The target was a FeoA family protein from Archaea.

Target sequence: MRRLHELKPGTKAIVLDVEGNTTLKRKLLGMGLTRGAEVRIVRNAPLKDPMEIEVRRYRLTLRKAEAEKVIVEVRE

Starting nanobody sequence: QVQLVESGGGMVQPGGSLRLSCAASGFTVSSYLMAWVRRAPGKGPEWVSTILARDGATYYADSVKGRFTISRDNAKNTLYLQMNSLKPEDTALYYCARFDFDEDTGEFGEDEYWGQGTQVTVSS

In silico complex, binder last:
């Protein structure tokens, strides 16, 4: 298991869980980062914050503090 | 039949405001997770904002937080996006979308519906 912010561009992963307070969790879940969702890392900013990912049919930009709350299983 | 029709786009100067509308038919807007997604020229679709069905909680991308407000009018069965303090980077085709999200399980269903989009252009 790894956290979403640890992944490099091109990596695919499956969301296992989302941590954090109630507000952060509802935001991340409402953005489509739910258990079983497939995500792909699109790019990282030069300072690794924020990162851009693709989930469902759209891209999200996440702050490091948000991405580190998303627990994933890396896929090939 | 489910249908989403966006309107309210146009050309505005930086710092200007627009209100986008998404008229829904074939379902009740307040019964579903509704979202705004935008596509800038040469870029993939980017999530902008979500409103949840049950309690109407709202969430925003950091790039628009504090400037945009998602809302709904149940009597008119319409979703809105109030856009203030517009910037050139907000230029995009804005889509309204309905998702089948189960708030009890936290899972998305199979169905999602999209409108045709309404163009917003912010030019200096």
């Amino acid at each position: 298991m790894r956290r979403l912010h640890e992944l490099k561009p091109g990596t695919k992963a499956i969301v296992l869980d989302v941590e954090g307070n109630t507000t952060l969790k509802r935001k991340l879940l409402g953005m489509g980062l739910t258990r079983g969702a497939e995500v792909r890392i699109v790019r990282n900013a030069p300072l690794k914050d924020p990162m851009e990912i693709e989930v469902r049919r759209y891209r999200l930009t996440l702050r490091k503090a948000e991405a580190e709350k998303v627990i994933v299983e890396v896929r090939e | 039949q489910v249908q989403l029709v966006e309107s309210g786009g146009g050309m505005v100067q930086p710092g200007g405001s627009l209100r986008l509308s998404c008229a829904a038919s074939g379902f009740t807007v307040s019964s579903y997770l509704m979202a705004w997604v935008r596509r800038a020229p040469g870029k993939g679709p980017e999530w902008v904002s979500t409103i949840l069905a049950r309690d109407g909680a709202t969430y925003y991308a950091d790039s628009v937080k504090g400037r945009f407000t998602i809302s709904r009018d149940n009597a008119k069965n319409t979703l809105y996006l109030q856009m203030n303090s517009l910037k050139p980077e907000d230029t995009a085709l804005y889509y309204c979308a309905r998702f089948d999200f189960d708030e009890d399980t936290g899972e998305f269903g199979e169905d999602e519906y999209w409108g045709q989009g309404t163009q917003v252009t912010v030019s200096s």

Every structure and outcome here was computed, so the rankings express how good an interface was predicted to be, with no experiment behind them.

The first step was L52→D in the nanobody's CDR2 (residues are numbered sequentially along each chain). The leucine only grazed target R26. The variant ranked lower than the starting design, which remained the parent sequence. No reliable binding pose emerged. An aspartate near an arginine might look attractive, but its charge may have been costly to bury here.

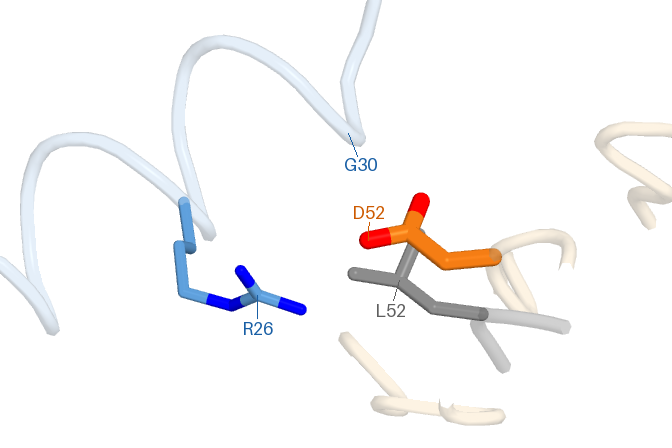
L52→D beside target R26 and G30, with the old side chain in gray, the new one in orange and target residues in blue. Throughout, dashed lines are the polar contacts of just the one model drawn; the text counts only contacts that most of the models share.

Next came E112→H in CDR3, where the glutamate formed salt bridges with target R56 and R57. The ranking was about the same, and the mutation was not kept. The histidine made only glancing contact with R56, and binder V37 stopped packing against target Y58. The salt bridges apparently contributed little overall, as can happen when water competes for charged groups.

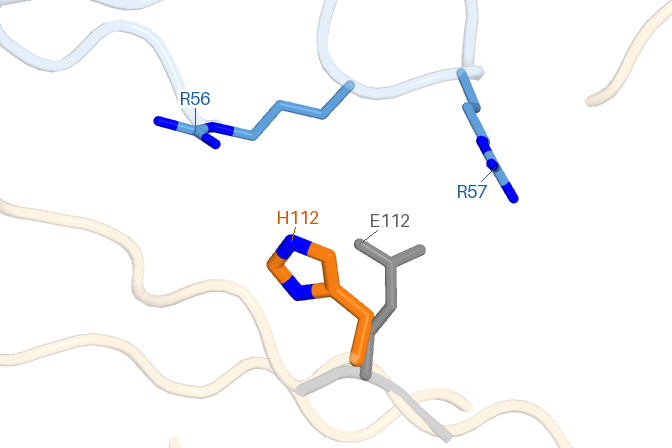
E112→H with target R56 and R57.

D55→S changed another acidic residue, a CDR2 aspartate paired with target R26. This mutation was predicted to destabilize the complex and was dropped. The variant could not be placed on the target with confidence. Serine cannot form a salt bridge, so the result suggests that this charge pair mattered more than those at binder position 112.

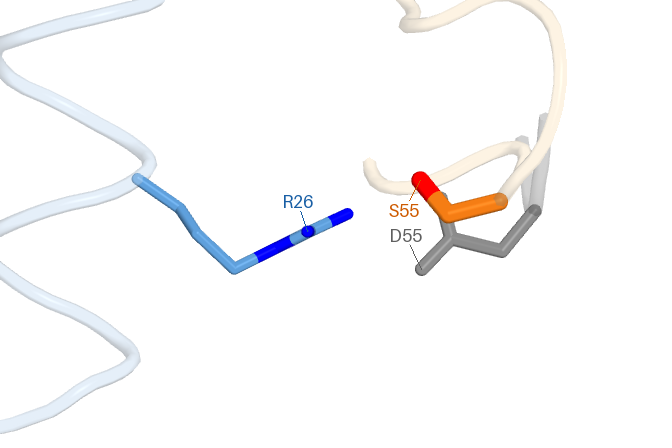
D55→S near target R26, with the variant overlaid on the parent's pose.

T50→S/L52→Y altered two CDR2 positions at once. The threonine had hydrogen bonded to the backbone of target G30, while the leucine brushed target R26. The pair ranked far higher and became the parent sequence.

Y52 lay against R26 and G30 and hydrogen bonded to the R26 backbone, whereas S50 had no consistent contact. Binder L33 and F108 also closed onto G30, though binder Y59 lost its hydrogen bond to R26. Glycine leaves an exposed stretch of helix that a flat ring can cover, which makes the tyrosine a plausible contributor, but neither mutation was tried alone.

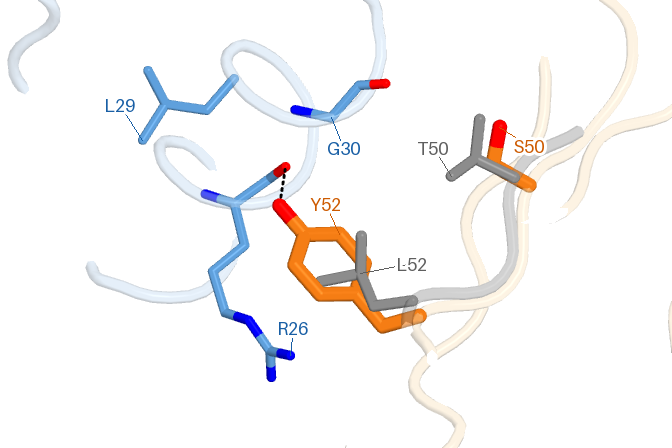
T50→S/L52→Y with target R26, L29 and G30.

The following step, F108→Q/E112→Q, moved to CDR3. The phenylalanine rested on target G30, G32, T34 and R56, and the glutamate still paired with target R56 and R57. The result ranked lower than the parent sequence and was set aside. Q108 hydrogen bonded to T34 and R56 but no longer covered the glycines, and Q112 scarcely reached the target. New polar contacts, here and elsewhere, probably did not repay the lost packing, although the two mutations' effects cannot be separated.

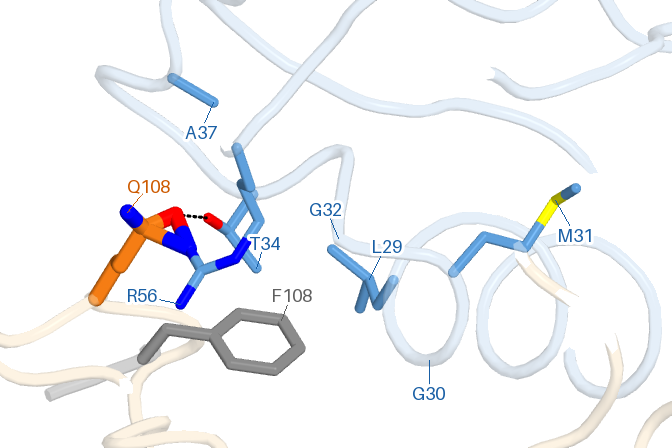
F108→Q among target residues including G30, G32, T34 and R56.

E112→G removed the side chain that bridged to target R56 and R57 and leaned against R57. It was predicted to stabilize the complex, so the parent sequence now carried T50→S/L52→Y/E112→G. The glycine had no lasting contact with the target. Binder F108 gained packing against target M31, while binder V37 lost contact with target Y58. Histidine had given up the same salt bridges without a benefit, so perhaps glycine's small size or backbone freedom let CDR3 settle more comfortably.

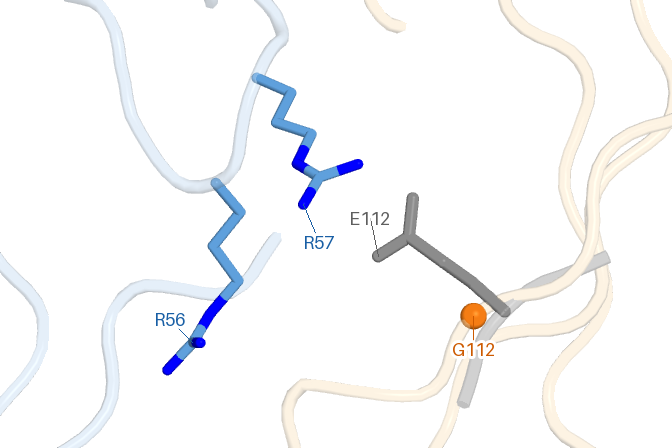
E112→G next to target R56 and R57.

In A57→L/F108→S, the CDR2 alanine had been at the fringe of target R26, and the phenylalanine had spanned target G30, M31, G32, T34 and R56. This combination ranked far lower. L57 remained just as peripheral. S108 hydrogen bonded to T34, R56 and the backbone of target R35, but left the stretch from G30 to G32, and binder L33 came away from G30. Loss of the ring's broad coverage seems the likelier cause, though the leucine may have contributed.

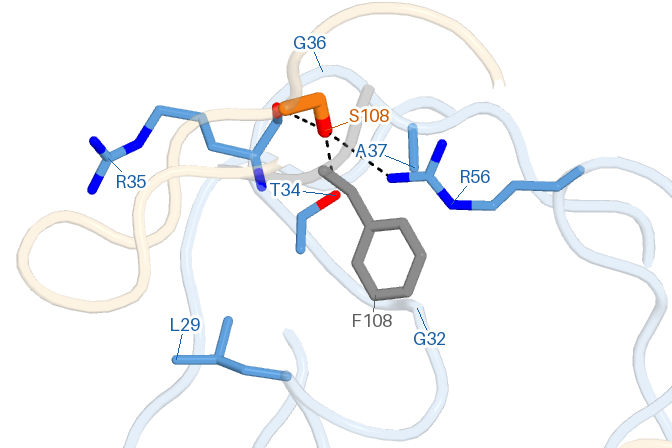
F108→S with nearby target residues including T34, R35 and R56.

Y52→Q/Y59→A replaced two CDR2 tyrosines. Y52 had covered target R26 and G30 and bonded to the R26 backbone, while Y59 had lain along target T23, R26 and K27. The prediction was a large destabilization, and no trustworthy pose was found. Removing both rings presumably took away much of the surface that held this target helix.

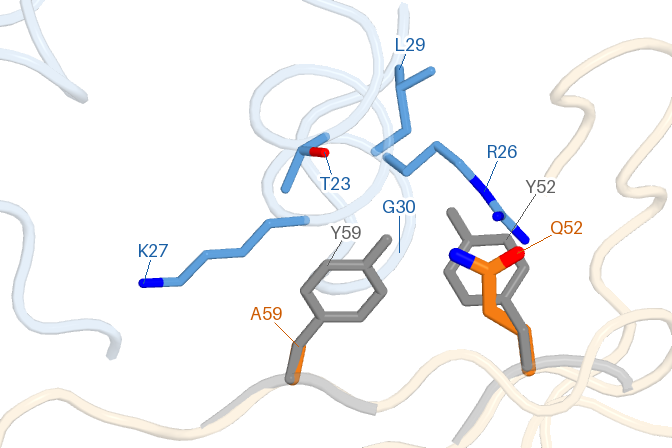
Y52→Q/Y59→A overlaid on the parent's pose, with target T23, R26, K27, L29 and G30.

Then came L33→K/F99→W. The CDR1 leucine sat against target G30, and the CDR3 phenylalanine against target Y58. The variant ranked far below the parent sequence, with no dependable pose to inspect. Lysine may have been unwelcome in a close nonpolar contact on an already positive surface, or tryptophan may have been too bulky.

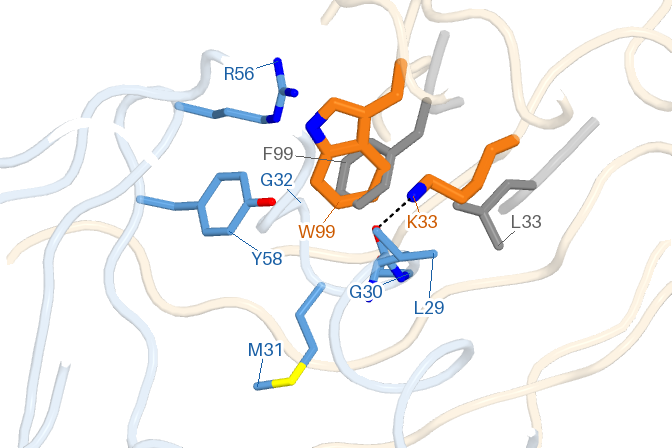
L33→K/F99→W with target residues including G30, M31 and Y58.

E110→Q neutralized a CDR3 glutamate that had no persistent contact with the target. The ranking was essentially unchanged, and the parent sequence kept its glutamate. The glutamine did not engage the target either. Neighboring binder D111 gained a salt bridge with target R57, another hint that charge pairing at this spot was worth little.

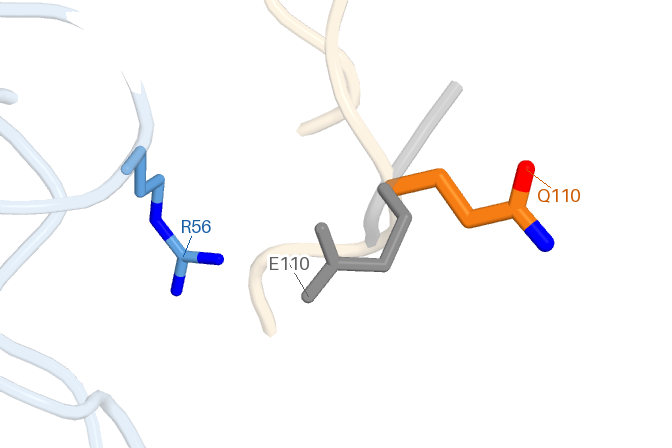
E110→Q shown with target R56.

L33→F/D55→E enlarged two side chains while preserving their character: the leucine on target G30 and the aspartate paired with target R26. Together they were predicted to destabilize the complex greatly. The pose was too uncertain to assign new contacts. Even conservative changes can upset a close fit, and either the wider ring or the longer acid might have done so.

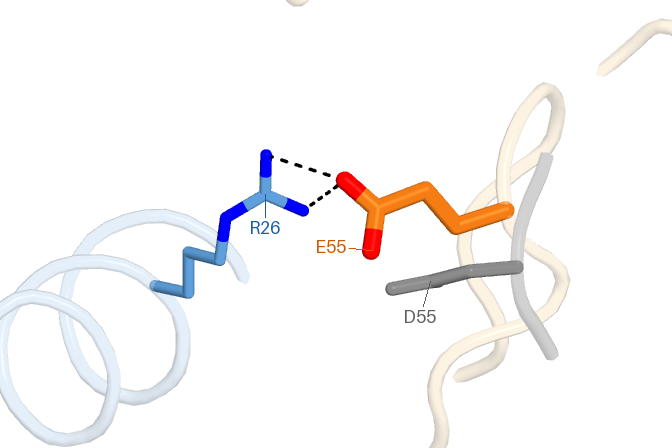
D55→E beside target R26.

S50→Y/F108→Q changed a serine with no regular target contact, along with the phenylalanine covering target G30 to G32, T34 and R56. This step ranked far lower and gave no convincing pose. The loss of the phenylalanine was one likely problem. A tyrosine at binder position 50 may also have crowded a space where the much smaller threonine had already reached the target backbone.

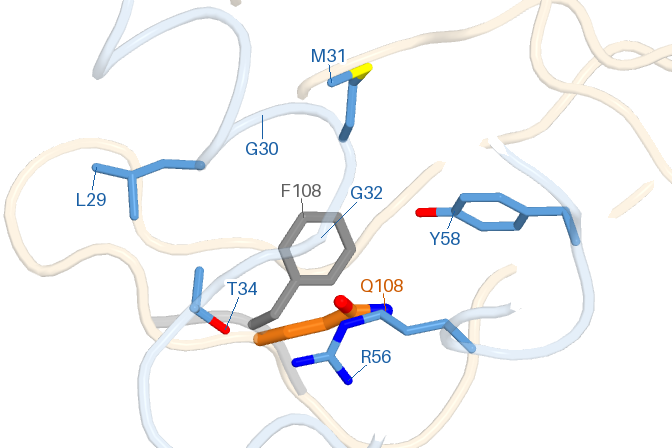
F108→Q overlaid on the parent's pose, near target G30, M31, G32, T34 and R56.

F101→L swapped the CDR3 ring that rested against target L29 for a smaller hydrophobic group. The variant ranked lower. The new leucine only skimmed target L29 and T34, binder F108 lost its packing against target G30 and M31, and binder W47 lost contact with target K27. Binder S50 and Y52 gained hydrogen bonds to the G30 backbone, evidently not enough to compensate. F101 may have helped position F108 as well as making its own contact.

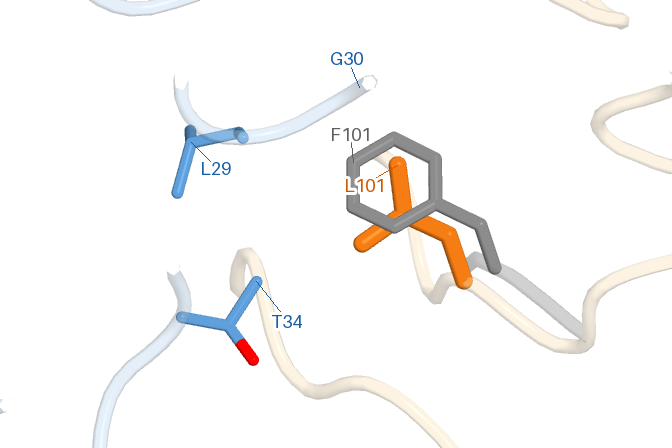
F101→L with target L29, G30 and T34.

L33→F/E110→H combined a change to the leucine on target G30 with one to the glutamate that had no steady partner on the target. A large drop in rank followed. F33 still lay against G30, H110 stayed unengaged, and binder Y59 gained a hydrogen bond to target R26, so the contacts do not explain the result. Both variants containing F33 fared badly, which casts suspicion on the larger ring without isolating it.

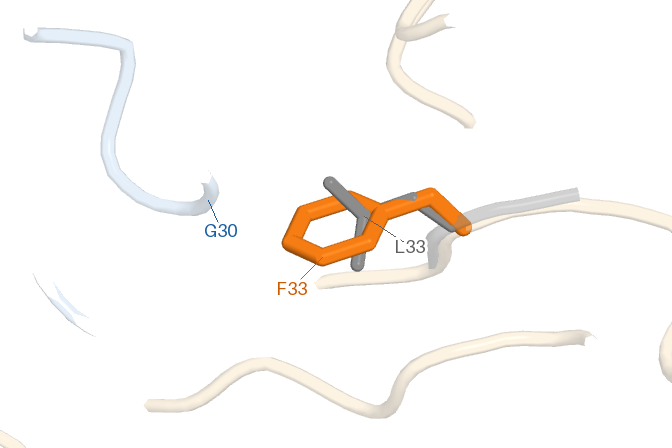
L33→F facing target G30.

L33→N put a polar side chain of similar size in place of the leucine touching target G30. On its own, it was predicted to destabilize the complex severely. The asparagine made no sustained contact, and binder F108 came away from target G30, M31 and G32, even as binder S50 and Y52 gained hydrogen bonds to the G30 backbone. The leucine probably supported a hydrophobic cluster with F108, giving it more importance than its small footprint suggested.

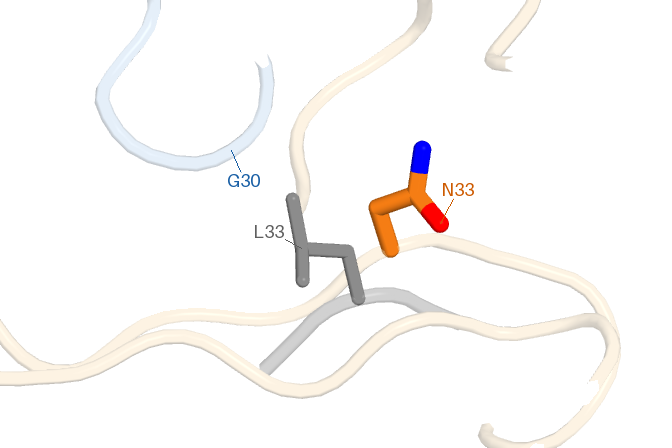
L33→N alongside target G30.

Y52→Q/F108→N exchanged two rings for amides. The tyrosine had covered target R26 and G30, and the phenylalanine target G30 to G32, T34 and R56. The variant ranked far lower than the parent sequence. Q52 hydrogen bonded to R26, while N108 bonded to T34 and R56 and touched target G36. The packing from both rings was gone, binder F101 left target L29, and binder K65 came near the similarly charged target K27. Once more, hydrogen bonds appeared to be a poor exchange for aromatic coverage.

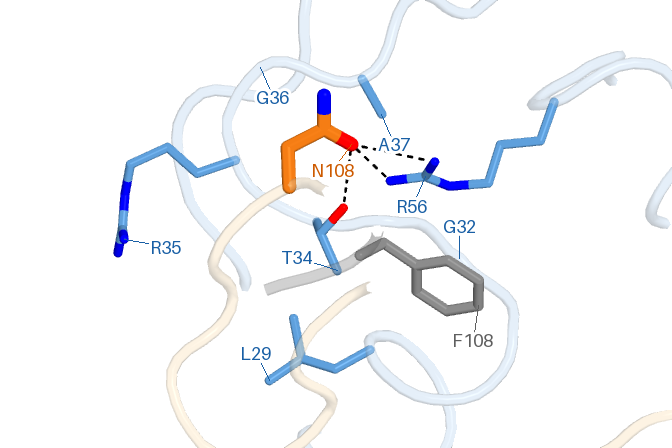
F108→N among target residues including T34, G36 and R56.

The best design overall carried T50→S/L52→Y/E112→G. It ranked far higher than the starting nanobody, and its interface was predicted with moderate confidence.

Final nanobody sequence: QVQLVESGGGMVQPGGSLRLSCAASGFTVSSYLMAWVRRAPGKGPEWVSSIYARDGATYYADSVKGRFTISRDNAKNTLYLQMNSLKPEDTALYYCARFDFDEDTGEFGEDGYWGQGTQVTVSS

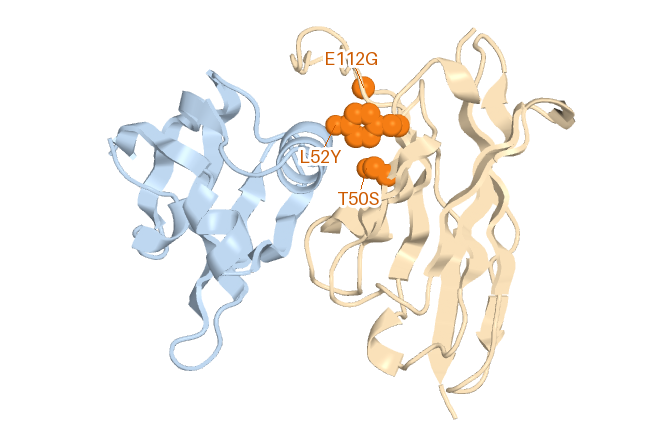
The final complex, with the target in pale blue, the binder in pale orange and the side chains that differ from the start as orange spheres.

Against this target, the predictions favored a binder that covered the helix around target G30 and the adjoining loop with aromatic and hydrophobic side chains. In the best design, that meant tyrosine at binder position 52 over target R26 and G30, leucine at 33 against G30, phenylalanine at 101 on target L29, and phenylalanine at 108 across target G30 to G32, T34 and R56. Binder Y59 extended the coverage along the helix, and binder F99 met target Y58, though neither was changed alone.

The nanobody's framework supplied another part of the modelled interface, which no mutation probed. Binder P45, W47 and W114 gathered around target Y58, and P45 and W47 made backbone hydrogen bonds with target R59. Binder D62 paired with target R63.

Although the target surface was rich in arginine, the predictions favored acidic residues only selectively. Aspartate was preferred to serine at binder position 55, opposite target R26, but was disfavored at 52, and glycine outranked a salt-bridging glutamate at 112. The changes to avoid were trading the binder's interface rings for smaller or polar side chains, even ones that added hydrogen bonds, and replacing binder L33, since every variant that did so ranked far lower.